Scientist: The target is an RNA pyrophosphohydrolase from the Terrabacteria group, possibly just one domain of it: MTVRSSVQALILRERHVLVVVKRDAQGELYVLPGGGQEFGETLEQAVARECREEIGARVRVEGLLTVREFISGHHPTSSEPPGVHVVNHVFACTLLEEPRPGHAGDPDQEGVRWLPLEALPRLRFFPRRLAELLARGLEIPSYLGDVN

The starting binder is an antibody Fv, numbered sequentially along each chain: VH: EVQLQESGPSLVKPSQTLSLTCSVTGDSVTNRLWSWIRKFPGNKLEYMGYIYNNGNASYHPSLKSRISITRDTSKNQYYLQLNSVTTEDTATYYCASLRDGVWGAGTTVTVSS VL: DIVLTQSPATLSVTPGDSVSLSCRASQSVIILLHWYQQKSHESPRLLIKYASDLMSGIPSRFSGSGSGTDFTLSINSVETEDFGMYFCQQFVSPYITFGGGTKLEIK

Predicted complex (target, then binder):
């Protein structure tokens, strides 16, 4: 078992956040675009690559916003299998072109949506702490901890 | 208790600019998102736009070329300006905080020559 | 724009009847749909947030249900004070839209 590095892009427009639509046993859920860092790439390269793959769009990477961890065994309501430990790096990003609907690294899609920030706590948006911070317009700490 | 009151002309001529004021009491104009909505004859409601707590505004694309929403924090007011009006802009205009469900009483504006 | 279609356009009932008002969205709004009441010469009044969350001070005879594209406002045993217009509103899009309304009137 290993600790994995991952990245996500926070992309905001008109008090909406761009999300990828996923499904688990409990139905639709919403996450920031992103994925695992590959060997040989920097975090900024990883987040740019994941945006091309998941939302079909180039982005300008504006900087690291926060880091959080996810340790699946600490979150019994998560659909993730046991033994997952990810250090996730959230970058502020700006779209350089319009995202392509339905492209989310998986061909099915309703895969990409804009969601209003104020509604995130009422929706299955993860991580939950980021949903609360964004909805309330609060400053995001540089480290969020182990959050689901 | 937050209260909203619209004020402005009841009659505007075509091609002129419609200017409305919303007076806010019971909260600061900087503390919420404030909207303008209009209700046409026939009961159709149209969202026009809103102003953020930082003073920036967002507008419906159909109005974007001729609408402006601004505020004055010292008077605790925010404003609608709609340029180049036509008879199709005849409506009852409301100011509102849609998130909180608080609406002004509305002001009816007729655009006619 | 997301089009919200309300039906029926007019609903004539006797006090004591139970009624359901429909709102259909042209695309999914998830649960990001609100219901308003507007009586003659009054401002709209927010009844229900997020499809089903009853606002404080609204009588429990009002309820909302639905998700995605199909939503219902129910009034169990209509009272004389309930007559007026009812609107649904979505806010999943930054460009908020309203339904065309249902007029609830006395038979």
């Amino acid at each position: 078992m290993t600790v994995r590095s991952s990245v996500q892009a926070l992309i905001l427009r008109e008090r909406h956040v761009l999300v990828v639509v996923k499904r688990d046993a409990q139905g639709e859920l919403y996450v920031l675009p992103g994925g695992g860092q590959e060997f040989g790439e920097t975090l900024e390269q990883a987040v740019a690559r994941e945006c091309r793959e998941e939302i079909g769009a180039r982005v300008r990477v504006e900087g690291l916003l926060t880091v959080r961890e996810f340790i699946s065994g600490h979150h019994p309501t998560s659909s993730e299998p046991p033994g997952v430990h990810v250090v996730n790096h959230v970058f502020a990003c700006t779209l350089l072109e319009e995202p392509r609907p339905g492209h989310a690294g998986d061909p099915d899609q309703e895969g990409v949506r804009w969601l209003p920030l104020e509604a995130l706590p009422r929706l299955r948006f993860f991580p939950r702490r980021l949903a609360e911070l964004l909805a309330r317009g609060l400053e995001i700490p540089s480290y969020l901890g182990d959050v689901n | 208790e937050v209260q909203l009151q619209e004020s402005g002309p009841s009659l505007v001529k075509p091609s002129q600019t419609l200017s409305l004021t919303c007076s806010v009491t019971g909260d600061s104009v900087t503390n919420r998102l404030w909207s303008w909505i209009r209700k046409f004859p026939g009961n159709k409601l149209e969202y026009m736009g809103y102003i953020y707590n930082n003073g920036n505004a967002s507008y419906h694309p159909s109005l974007k070329s001729r609408i402006s929403i601004t505020r004055d924090t010292s008077k605790n007011q925010y404003y609608l300006q709609l340029n180049s009006v036509t008879t199709e802009d005849t409506a009852t205009y409301y100011c509102a905080s849609l998130r909180d469900g608080v609406w002004g009483a509305g002001t009816t504006v007729t655009v006619s020559s | 724009d997301i089009v919200l279609t309300q039906s029926p356009a007019t609903l004539s009932v006797t006090p004591g009847d139970s009624v359901s008002l429909s709102c259909r969205a042209s695309q999914s709004v998830i649960i990001l749909l609100h219901w308003y009441q507007q009586k003659s010469h009054e401002s709209p009044r927010l009844l229900i947030k997020y499809a089903s969350d009853l606002m404080s001070g609204i009588p429990s005879r009002f309820s909302g249900s639905g998700s995605g594209t199909d939503f219902t406002l129910s009034i169990n045993s209509v009272e004389t004070e309930d007559f007026g217009m009812y609107f649904c509103q979505q806010f999943v899009s930054p460009y908020i839209t309203f339904g065309g309304g249902t007029k609830l009137e006395i038979k």

Where does it sit?

Colleague: Against a target surface that includes Glu14, Arg15 and His16, the strand from Arg113 to Pro116, and the following stretch through Glu118, Ala119, Arg122 and Leu123. All the structures and effects here are computed predictions for that interface, not measurements.

Scientist: What happens with light Ser28Gly + Phe91Leu?

Colleague: The modelled interface deteriorates sharply. In CDR-L1, Ser28 makes a backbone hydrogen bond with target Arg113, while Phe91 in CDR-L3 rests against target Pro116 and Glu118. The variant has no reliable placement. Glycine may loosen the loop, or leucine may cover less surface than the ring, but their effects can't be separated.

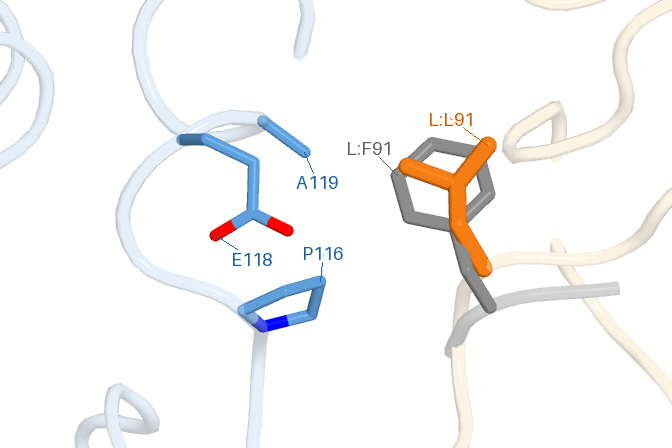
Light Phe91Leu near target Pro116, Glu118 and Ala119, with the old side chain gray, the new one orange and target residues blue. These views use one predicted model apiece and draw its polar contacts as dashes; only those that persist from model to model count as bonds in the text.

Scientist: And heavy Asn54Asp, in CDR-H2?

Colleague: It is predicted to be tolerated. Neither residue keeps a consistent contact with the target, so the added charge probably has little to act on. The starting design stays.

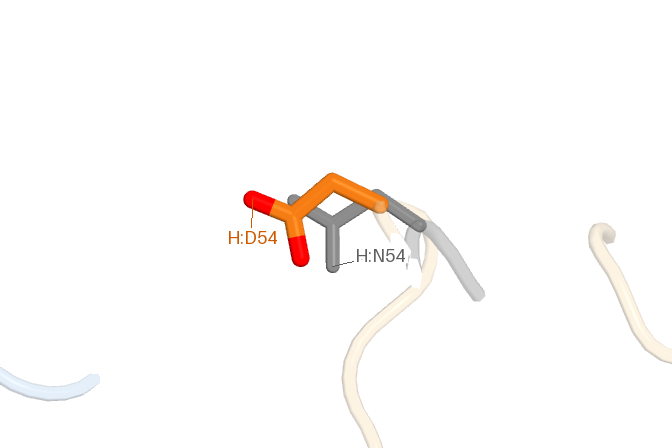
Heavy Asn54Asp, with no target residue close enough to draw.

Scientist: How about light Pro94Asn, in CDR-L3?

Colleague: Computed binding goes down steeply. Pro94 lies against target His16, and with asparagine the complex has no dependable pose. A polar amide may be a poor substitute for that nonpolar ring, and the loop may also miss proline's stiffness.

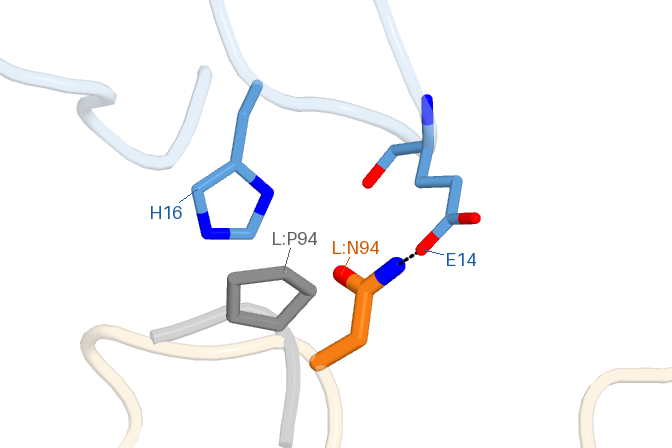
Light Pro94Asn beside target Glu14 and His16.

Scientist: What does heavy Tyr50Asp do?

Colleague: The modelled interface is essentially unchanged. This CDR-H2 tyrosine only grazes target Glu14 and Arg15, and the shorter aspartate makes no lasting contact, so little seems to be at stake. The edit isn't kept.

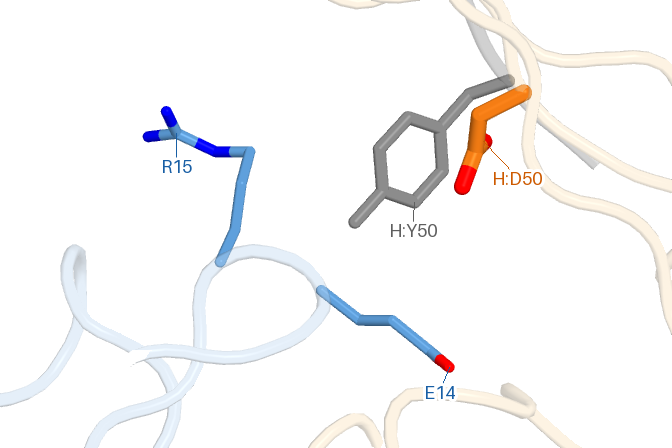
Heavy Tyr50Asp near target Glu14 and Arg15.

Scientist: Take light Tyr50His + Tyr95Arg.

Colleague: That pair is predicted to be severely damaging. Light Tyr50, in CDR-L2, leans on target Arg122, and Tyr95, in CDR-L3, hydrogen-bonds to target Glu14. The variant can't be positioned with confidence. Histidine offers arginine a smaller ring, which might matter, but this result alone implicates neither edit individually.

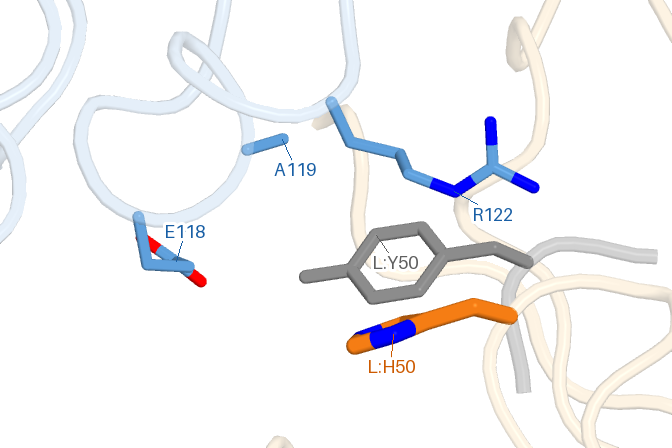
Light Tyr50His near target Glu118, Ala119 and Arg122, with the variant laid onto the earlier pose.

Scientist: What about light Val92His, in CDR-L3?

Colleague: The modelled interface improves, making this the best design so far. Histidine retains valine's backbone hydrogen bond with target His16, and also packs against and hydrogen-bonds to target Arg113. Light Ser28 loses its own bond to that arginine. The exchange probably pays because histidine supplies both a flat surface and a hydrogen-bonding nitrogen.

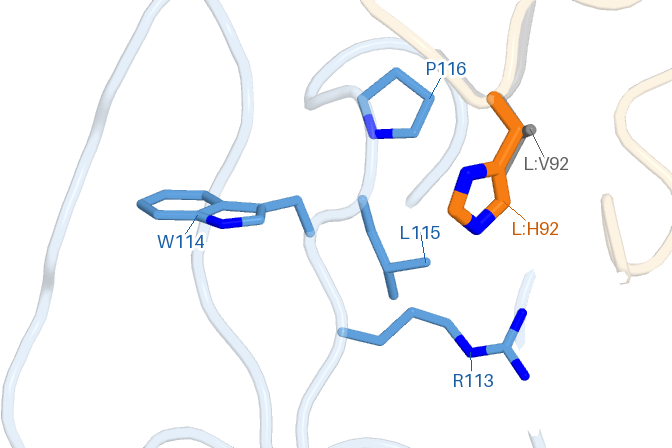
Light Val92His beside target Arg113, Trp114, Leu115 and Pro116.

Scientist: With His92 in place, how does light Asp53Gly + Pro94Ser fare?

Colleague: Computed binding goes down a long way, and the pair is dropped. Asp53 in CDR-L2 forms a salt bridge with target Arg122, while Pro94 now touches target Glu14 as well as His16. No trustworthy pose emerges for the variant. Removing the charge partner could be responsible, as could another polar replacement for proline, or both.

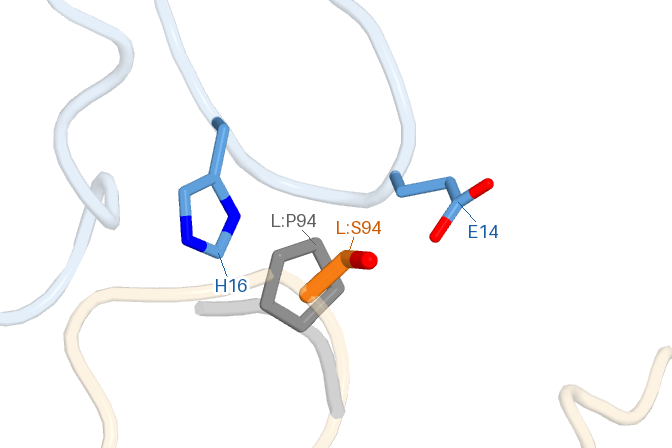
Light Pro94Ser near target Glu14 and His16, with the variant laid onto the earlier pose.

Scientist: And heavy Leu33Tyr + Arg99Ile?

Colleague: Together they are predicted to be advantageous, and both carry forward. In CDR-H1, Leu33 simply packs against target Arg15, whereas tyrosine also hydrogen-bonds to it and reaches target Glu118. In CDR-H3, Arg99 has a salt bridge with Glu118 but puts positive charge near Arg15. Isoleucine gives up the bridge and still touches Glu118. Heavy Ser58 also gains a hydrogen bond to target Glu14. The gain could reflect tyrosine's extra contacts, relief of repulsion, or both.

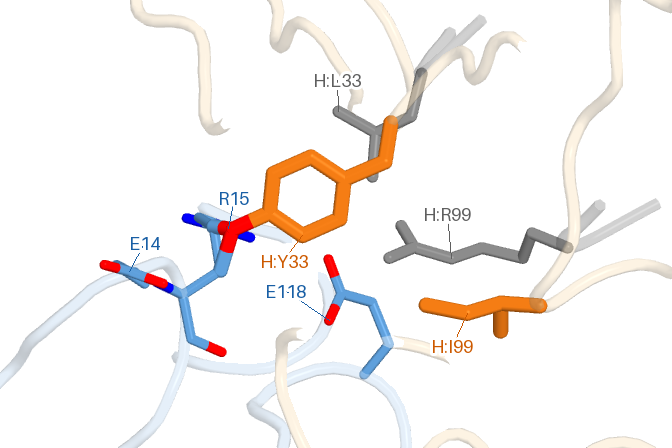
Heavy Leu33Tyr + Arg99Ile near target Glu14, Arg15 and Glu118.

Scientist: Suppose that position changes again, with heavy Ile99Gly.

Colleague: Computed binding holds about level. The contact with target Glu118 disappears, and light Tyr95 takes over from heavy Ser58 in hydrogen-bonding to target Glu14. Isoleucine's packing therefore looks dispensable, though it stays in the best design so far.

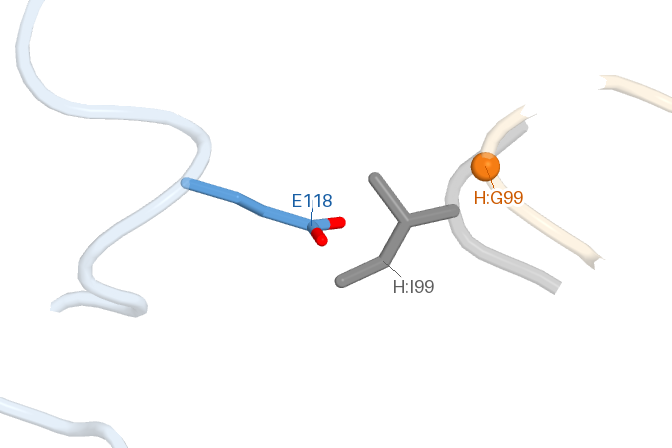
Heavy Ile99Gly beside target Glu118.

Scientist: What comes of heavy Tyr52Gln + light Ser52Asp?

Colleague: The modelled interface deteriorates badly, so neither is kept. Heavy Tyr52, in CDR-H2, lies against target Arg15, and glutamine fails to hold that contact. Light position 52, in CDR-L2, only brushes target Arg122 with either side chain. Light Leu32 also loses touch with target Leu123. Losing the aromatic ring against arginine is a plausible cause, but it isn't isolated.

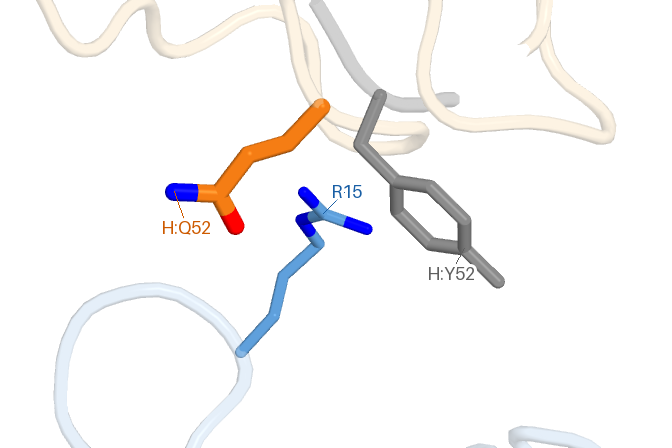
Heavy Tyr52Gln beside target Arg15.

Scientist: How does light Tyr50Arg turn out?

Colleague: It is predicted to be highly damaging, and tyrosine stays. The ring covers target Ala119 and Arg122, and the arginine variant finds no convincing pose. Repulsion from Arg122 may contribute, though the earlier variant containing histidine here suggests that the tyrosine ring itself matters.

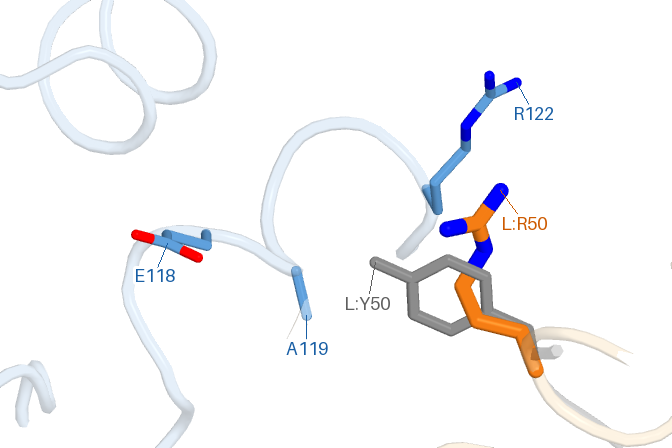
Light Tyr50Arg near target Glu118, Ala119 and Arg122.

Scientist: And light Pro94Leu?

Colleague: This edit is predicted to be tolerated, and proline is retained. Leucine preserves the packing on target His16 but not on Glu14, while light Tyr50 gains a hydrogen bond to the backbone of target Glu118. Set beside the asparagine and serine variants, this suggests that nonpolar contact matters more here than proline's rigidity.

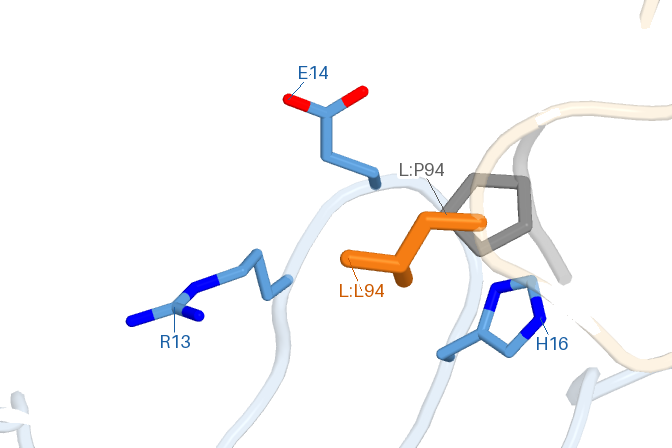
Light Pro94Leu near target Arg13, Glu14 and His16.

Scientist: What about light Ile30Thr + Tyr95Arg?

Colleague: Computed binding goes down substantially, and the pair is discarded. Ile30, in CDR-L1, nestles against target Tyr30 and Arg113, while Tyr95 by now only skims target Glu14. Neither replacement keeps a stable contact, and the antibody shifts. Heavy Tyr33 picks up target Leu117 and the Leu134 backbone, and heavy Tyr52 bonds to the Glu14 backbone. However, light Ile31 and Leu32 leave target Leu123, and heavy Ser58 releases Glu14. The new contacts apparently don't compensate.

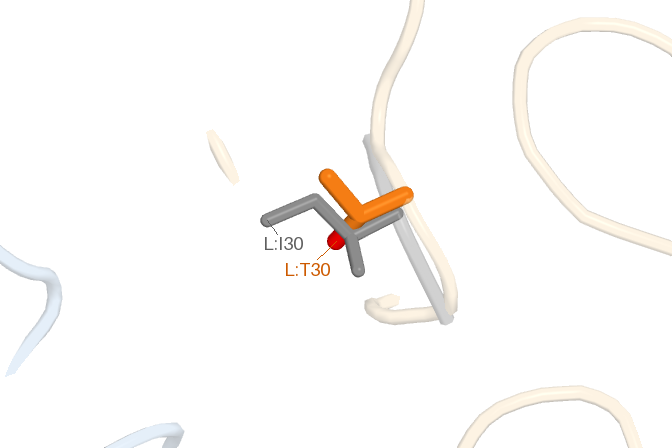
Light Ile30Thr, with the old binder laid onto the new pose and no target residue close enough to draw.

Scientist: And light Tyr95Arg alone?

Colleague: The modelled interface improves, and the edit is kept. Arginine makes no persistent contact in place of tyrosine's faint one with target Glu14, and heavy Ser58 loses its bond to that glutamate, so the contacts don't explain the gain. The result does point to Ile30Thr as the liability in the previous pair, perhaps because threonine is smaller and more polar. It also casts suspicion on light Tyr50His, although that pairing was in the starting design.

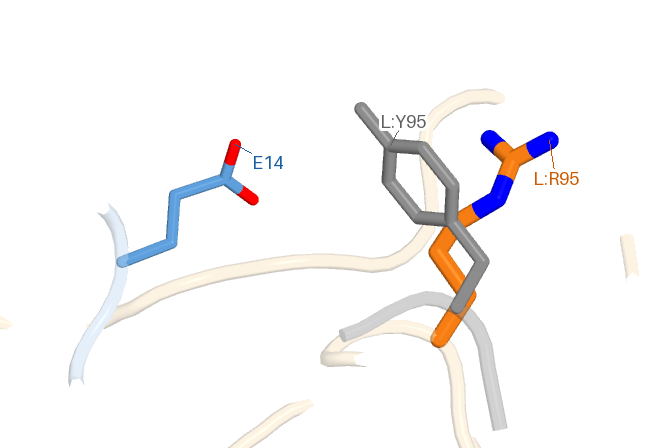
Light Tyr95Arg near target Glu14.

Scientist: Which design is best overall?

Colleague: The one with heavy Leu33Tyr + Arg99Ile and light Val92His + Tyr95Arg. Its predicted interface is confident and far better than the starting one.

Its sequence is: VH: EVQLQESGPSLVKPSQTLSLTCSVTGDSVTNRYWSWIRKFPGNKLEYMGYIYNNGNASYHPSLKSRISITRDTSKNQYYLQLNSVTTEDTATYYCASLIDGVWGAGTTVTVSS VL: DIVLTQSPATLSVTPGDSVSLSCRASQSVIILLHWYQQKSHESPRLLIKYASDLMSGIPSRFSGSGSGTDFTLSINSVETEDFGMYFCQQFHSPRITFGGGTKLEIK

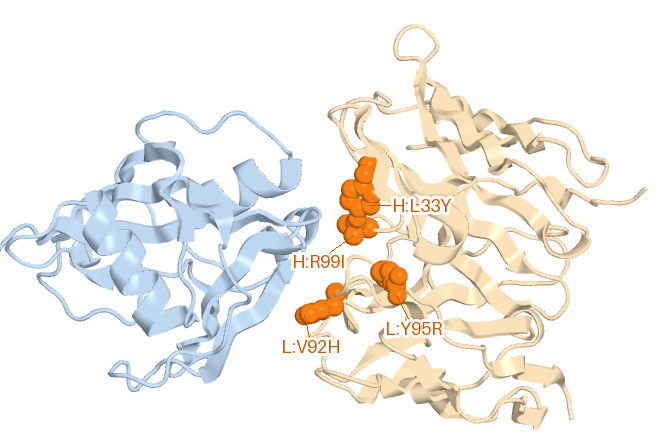
The whole final complex, with the target pale blue, the binder pale orange and side chains that differ from the start as orange spheres.

Scientist: So what does this target want from a binder?

Colleague: The predictions favor rings against its arginines: heavy Tyr33 and Tyr52 at Arg15, light His92 at Arg113, and light Tyr50 at Arg122, where light Asp53 adds a salt bridge. They also favor nonpolar side chains on the light chain, with Ile30 against target Tyr30 and Arg113, Ile31 and Leu32 around target Leu123, and proline or leucine at 94 against target His16. The evidence for heavy Tyr33 and Tyr52 and light Asp53 comes only from paired edits, and that for light Ile31 and Leu32 only from contacts.

Heavy 50 and 54 accept aspartate, heavy 99 can do without a side chain, and light 95 favors arginine for unclear reasons. The predictions argue against positive charge at light 50, small polar residues at light 30 or 94, and changing light Ser28 and Phe91 together to glycine and leucine.